Designing a nanobody against a bacterial hemerythrin-like protein

The surface this nanobody covers is formed by helices of its target, a bacterial hemerythrin-like domain-containing protein. Aliphatic and aromatic side chains lie along these helices, mixed with polar and charged ones.

The target sequence is: MGKIIWSSAYSVQSAFIDHQHQILVGIVNDFNQAIARGEGMKTAYSILNRLIQYAEQHFRDEEKLMEIARYPAEQLQAHIREHEKLTEDIFRHGENWHSYGKEALPEIGRFLKEWLLDHILTSDMKYSKYVANVDDAFLSVR

The starting nanobody is: QVQLVESGGGLVQPGRSLRLSCAASGYTVRDYWMAWYRQAPGKQRELVASITGGGTTHYADSVKGRFTISRDNGKNTVYLQMNSLKPEDTAVYYCNVFLGGYWGQGTQVTVSS

Modelled complex:
């Protein structure tokens, strides 16, 4: 499983959000590296839990930033639905885990890598011009 | 040693409610995604409800609007409130960390007239 290498092409023009995206990329890389090394299910679970917990905070921050930047309401709701779908899809992958054990982990890892990159490069890029000038001070009230 | 103990199951009539509890010991659930699963006789186990460390919840389509998962981190306990129960909800219900291997003994829920 190939490692995600951060690139300026992933920037959404917010240093705050770009930093969070880099952390998410790092956690996804940790997950897939643990699988490639043959580390056990306990290690994979721990990293996945860390990813999900960080993603929740990231999604909340991202959605708030988009709202303050006046991203159009209908498009913001579609973006929120994409975030909600991620946890639903991870839930569905969990059924494969309980059926196939550790053999399901590479598919979970591939799903997470593809989802994260596609989400950043398509959905997140749509808001970049709106957030480029948002004052970092708004983030202190979140 | 990690233990998860499910309780609150029973025999109830269709349309009634039950509340399941999952008490953890030797393990703190606060930061983990926790989930309820169920397995009916002759069927594969299915994921019913999950709750993240941050409190975000997700449900299988068959239980949306009827079941609510929640947590009390002070009691190290996860709950499943099951309303408007149907015969097809009959199963052994298990609590676990999501994608973890720490299974409890399960609690039987039987919905029958």

Residues are numbered sequentially along each chain, not by an antibody scheme. The site takes in target Y45, L48, N49, I52, Q53 and E56 on one helical stretch, and E84, T87, E88, I90, F91, G94, E95, W97 and H98 on another. The binder meets it with all three CDR loops and part of its framework.

Every structure and binding outcome here is a computed estimate that experiments would have to confirm. Each step makes one change to the template, meaning the best design so far, and is judged against it.

Step 1. Binder H58, in CDR2, rests against target T87 and E88 and hydrogen-bonds to the backbone of E84. True or false: H58K alters predicted binding very little? True, and the template stays as it is. The lysine only grazes target E56, E84 and T87, and the binder shifts. Its W33 gains contacts with target Y45, L48 and N49, while its Y32 leaves N49 and its L47 loses an F91 contact and a hydrogen bond to E95. These gains and losses may roughly cancel.

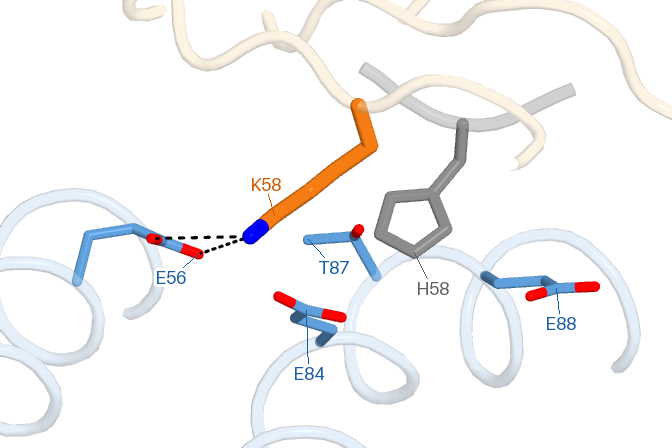
H58K near target E56, E84, T87 and E88, with the old side chain in gray, the new one in orange and target residues in blue. Only one of the repeated predictions is pictured each time, with dashes for its possible hydrogen bonds; the description keeps to bonds found in a majority of the models.

Step 2. In CDR3, binder L99 sits against target Y45, L48 and W97. What is the expected binding outcome of L99E? Probably greatly diminished binding, so leucine stays. The variant cannot be placed on the target with confidence, leaving no new contacts to read. A likely reason is that a carboxylate must shed water to lie among these largely nonpolar side chains and gets little in return.

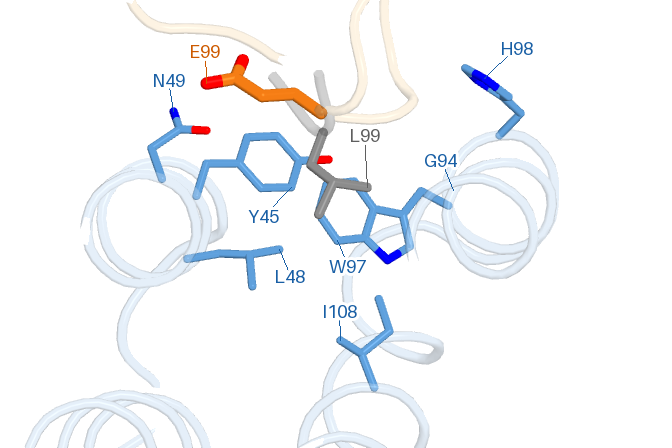
L99E, with target residues including Y45, L48 and W97.

Step 3. Binder G54, in CDR2, hydrogen-bonds through its backbone to target E56. Does G54K compromise recognition of the target? No, predicted recognition is essentially unaffected, and the change is not carried forward. The lysine lies against target E56 and R60, but the glycine's hydrogen bond goes, as does the one from the backbone of binder L47 to target E95. The new contacts perhaps just repay those losses, especially as the lysine has both a negative and a positive neighbour.

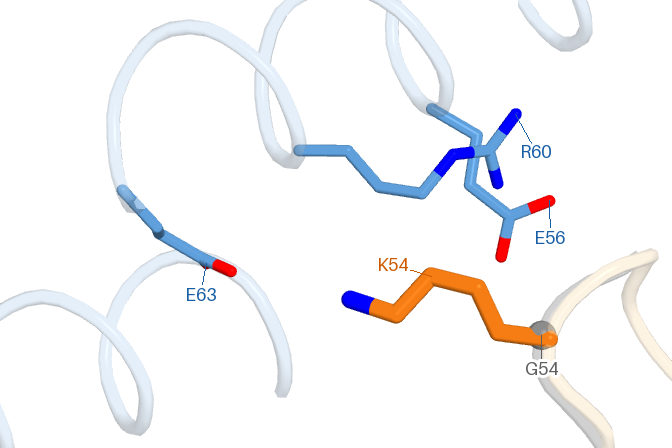
G54K near target E56, R60 and E63, with the old binder laid onto the new pose.

Step 4. Binder W33, in CDR1, presses against target I52 and T87. If W33E were made, would you expect a stronger or weaker binder? Much weaker, by prediction, and the template keeps its tryptophan. No reliable bound arrangement emerges. Presumably the small, charged glutamate cannot replace the broad indole ring as a cover for the isoleucine and threonine.

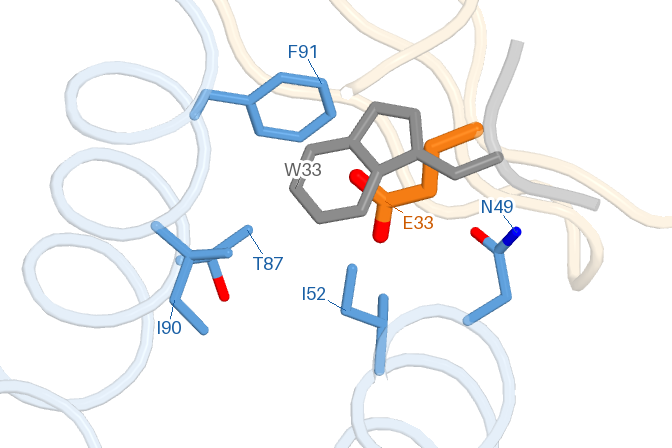
W33E, with target N49, I52, T87, I90 and F91.

Step 5. Suppose someone swapped in W33R, replacing that same ring over target I52 and T87. Would that be an upgrade for binding? No, it is a large predicted downgrade, and tryptophan stays. Again, the binder's position is too uncertain to describe. Arginine is long and has a flat tip, but with both charges now faring badly, the inference is that this spot needs an uncharged, hydrophobic surface.

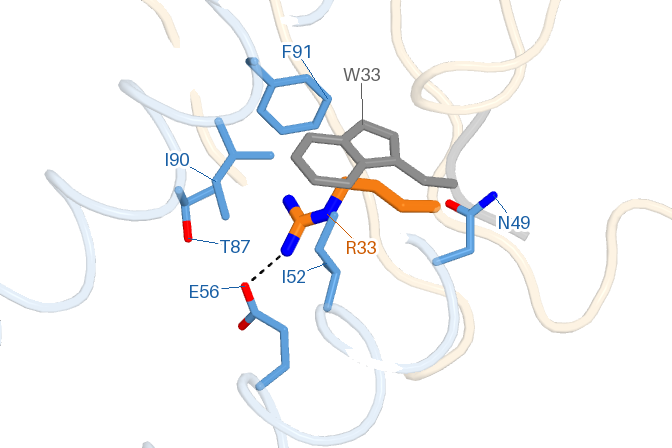
W33R, with target residues including I52, E56 and T87.

Step 6. Back in CDR3, binder L99 still touches target Y45, L48 and W97. A quick check on L99F: gain, loss or wash? A large predicted gain, and this design becomes the template. The phenylalanine contacts target L48, I90, G94, W97 and I108. Elsewhere, binder T52 gains target T87 and binder H58 gains F91, while binder F98 and W103 lose target G94 and H98, respectively. The larger ring probably fills the hydrophobic space between the helices more completely than leucine does.

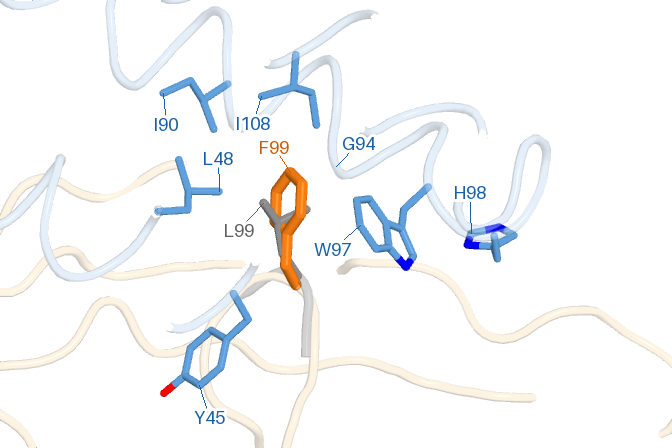
L99F, with target residues including L48, I90, G94, W97 and I108.

Step 7. In this template, binder W33 touches target I52, T87 and I90, and its backbone hydrogen-bonds to N49. True or false: W33F makes very little difference to binding? False; predicted binding deteriorates, and the change is dropped. Phenylalanine keeps the backbone bond and the I52 contact but no longer reaches T87 or I90. Being hydrophobic and aromatic is apparently not enough here, since it seems to take tryptophan's double ring to span both helices.

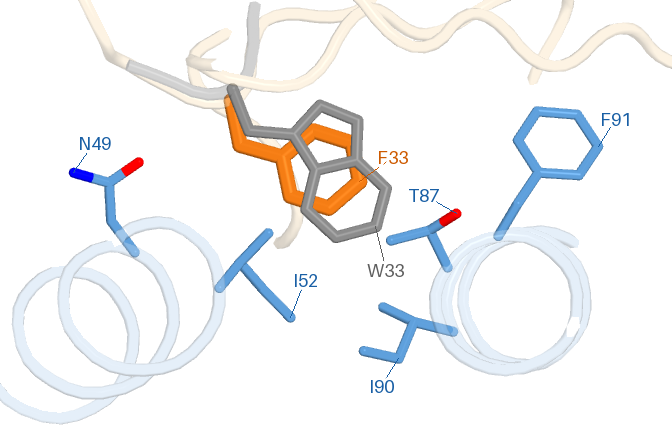
W33F, with target N49, I52, T87, I90 and F91.

Step 8. Binder F99 is nestled among target L48, I90, G94, W97 and I108. What should we expect from F99R? Probably far poorer binding, so the template is unchanged. There is no trustworthy bound structure to inspect, but the result echoes that of glutamate at this CDR3 position. The hydrophobic patch likely offers too little to compensate for burying a charge of either sign.

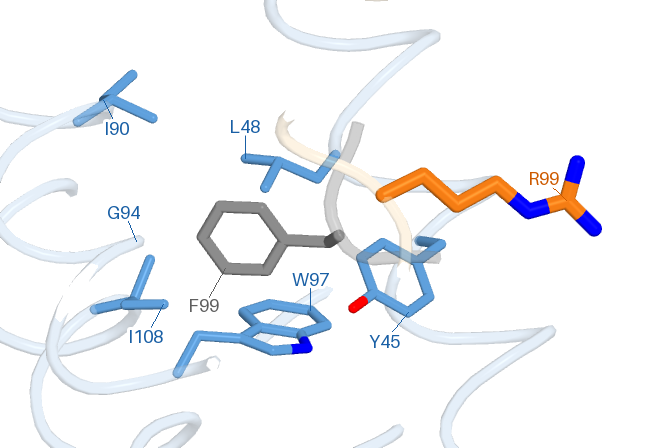
F99R, with target Y45, L48, I90, G94, W97 and I108.

Step 9. Binder Y59, in CDR2, makes only glancing contact with target F91 and E95. Does Y59L compromise recognition? No, modelled recognition is about the same, and the template retains tyrosine. The leucine forms a backbone hydrogen bond to target R92, with no evident net benefit. The tyrosine ring probably contributes little at this edge of the interface, so little is lost with it.

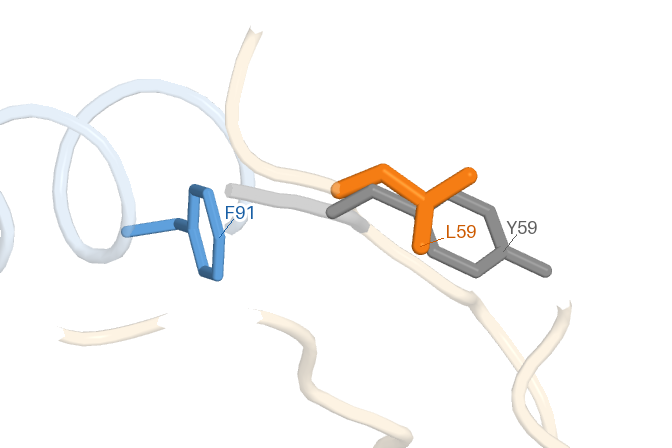
Y59L, shown with target F91.

Step 10. Binder Y32, in CDR1, leans on target N49, and Y32F removes just its hydroxyl. Would you call the result a stronger or weaker binder? Neither; it is predicted to be comparable, and the template stands. The phenylalanine merely brushes target N49 and Q53. This suggests that neither the hydroxyl nor close packing at this position carries much of the interaction.

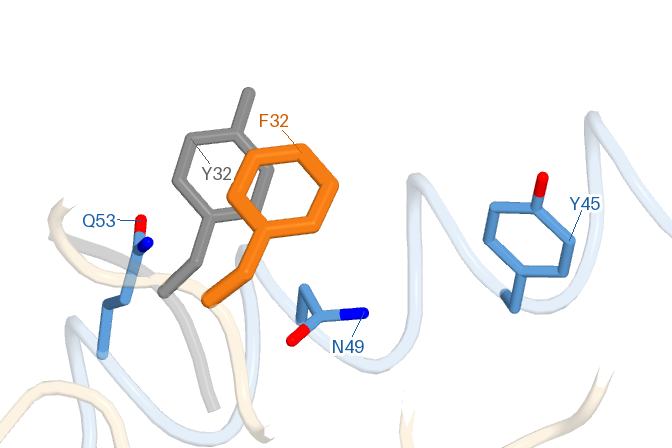
Y32F, with target Y45, N49 and Q53.

Step 11. Binder F98, in CDR3, lies against target I90 and F91. Suppose we swap in F98L: is that an upgrade? No, it is a predicted downgrade, and phenylalanine stays. Leucine still touches both residues and adds target G94, but the binder moves. Its W33 gains target F91 and its F99 gains I52, yet the hydrogen bonds from binder W33 to target N49 and from binder H58 to target T87 disappear, along with binder T52's contact with T87. The ring may therefore help seat the binder so that the other loops meet their partners.

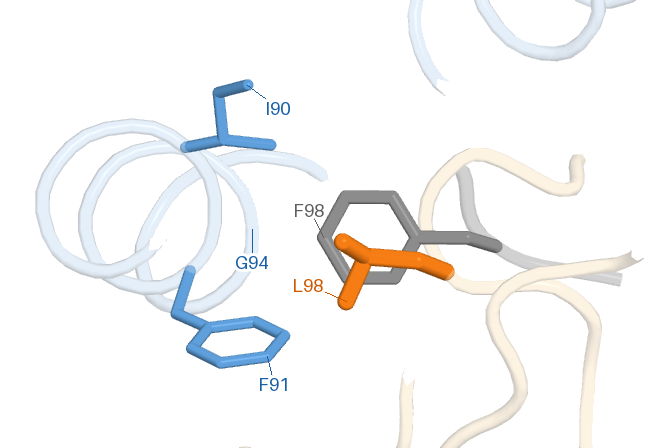
F98L, with target I90, F91 and G94.

Step 12. Binder H58 now hydrogen-bonds to target T87 and rests against T87, E88 and F91. What about H58K on this template: gain, loss or wash? A large predicted loss, so histidine stays. Lysine touches the same residues but hydrogen-bonds to the backbone of target E84 instead of to T87. Binder T52 also loses T87, while binder W103 regains target H98. The same change is neutral in step 1, where the binder shifts and finds other contacts. Perhaps the version carrying F99 depends more on its hold around T87, though the contacts do not fully explain so large a drop.

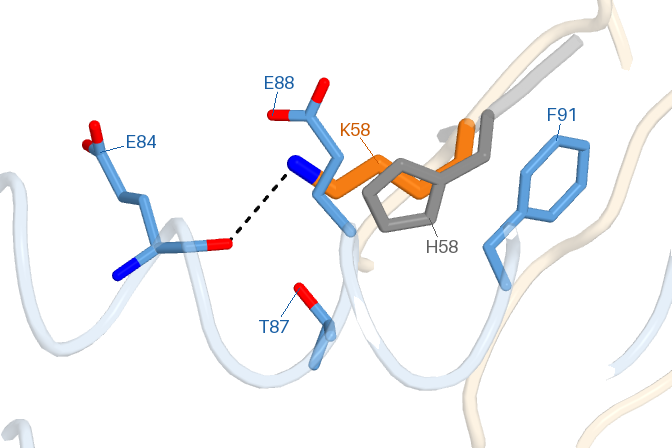
H58K, with target E84, T87, E88 and F91.

Step 13. Binder D31, in CDR1, makes a backbone hydrogen bond to target Q53. True or false: D31N leaves binding much as it is? False; predicted binding improves, and N31 joins F99 in the template. Asparagine keeps the backbone bond and also settles against Q53, while binder F99 gains a contact with target N49. A neutral amide is cheaper to draw out of water than a carboxylate of similar size, which may allow the closer fit.

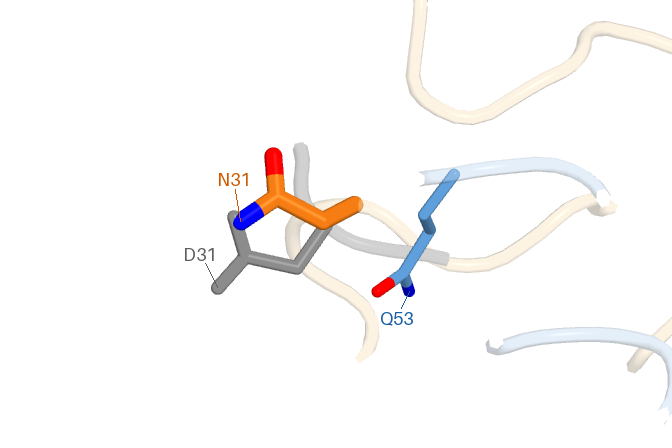
D31N, shown with target Q53.

Step 14. In the updated template, binder F99 contacts target Y45, L48, N49, I52 and I90. What outcome would you expect from F99M? Probably much weaker binding, and the change is set aside. Methionine touches target L48, G94 and W97. Hydrogen bonds rearrange as well: binder W33 and G53 gain them to target E56, and binder H58 to E88, while binder W33 loses its bond to N49 and binder T56 its bond to E56. Binder T52 also parts from target T87. Like leucine, methionine is hydrophobic but probably cannot fill this space as a rigid, flat ring does.

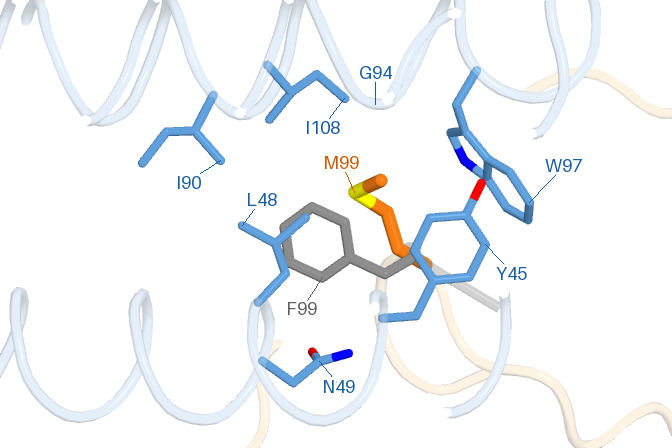
F99M, with target residues including Y45, L48, I90, G94 and W97.

Step 15. Take binder F99 again, set against target Y45, L48, N49, I52 and I90. Does F99W compromise recognition? Yes, predicted recognition suffers badly, and phenylalanine stays. Tryptophan touches target Y45, L48, I90, G94, L105 and I108, but leaves N49 and I52. The binder shifts, and its Y32 picks up target Y45. The indole is plausibly too bulky to fit without displacing the binder, so reaching new residues need not mean fitting better.

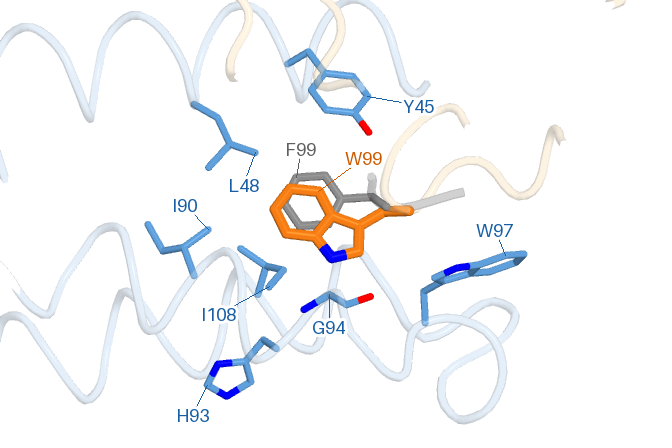
F99W near target residues including Y45, L48, I90 and I108, with the old binder laid onto the new pose.

The best design overall is the template from step 13, carrying L99F and D31N. It is predicted to bind far better than the starting nanobody, and its interface is modelled with confidence.

Its sequence is: QVQLVESGGGLVQPGRSLRLSCAASGYTVRNYWMAWYRQAPGKQRELVASITGGGTTHYADSVKGRFTISRDNGKNTVYLQMNSLKPEDTAVYYCNVFFGGYWGQGTQVTVSS

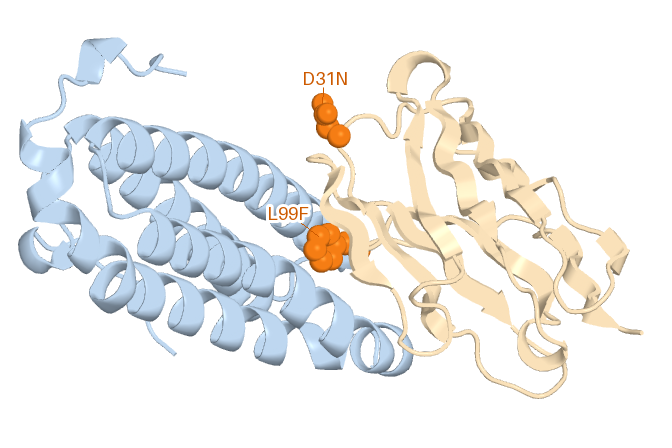
The whole final complex, with the target in pale blue, the binder in pale orange and the side chains changed by D31N and L99F as orange spheres.

So what does this target want from a binder? The predictions favor a core of aromatic side chains, each sized to its place. Tryptophan at binder position 33 spans target I52, T87 and I90. Phenylalanine at 98 covers target I90 and F91, and phenylalanine at 99 fits between target L48 and I90.

Around that core, the predictions favor polar side chains: asparagine at binder position 31 against target Q53 and, once F99 is present, histidine at 58 bonded to target T87. In the final model, binder T52, G54 and T56 also hydrogen-bond to target E56, and framework Y37 and L47 cover the target from F91 to H98, although of these only G54 is varied here. Binder positions 32, 54 and 59 each tolerate the change tried, without predicted benefit.

The predictions disfavor a charge of either sign at binder position 33 or 99, a smaller ring at 33, leucine at 98, and either a non-aromatic chain or a bulkier ring at 99. They also warn against lysine at 58 alongside F99, a reminder that a change that looks harmless on one template can be costly on the next.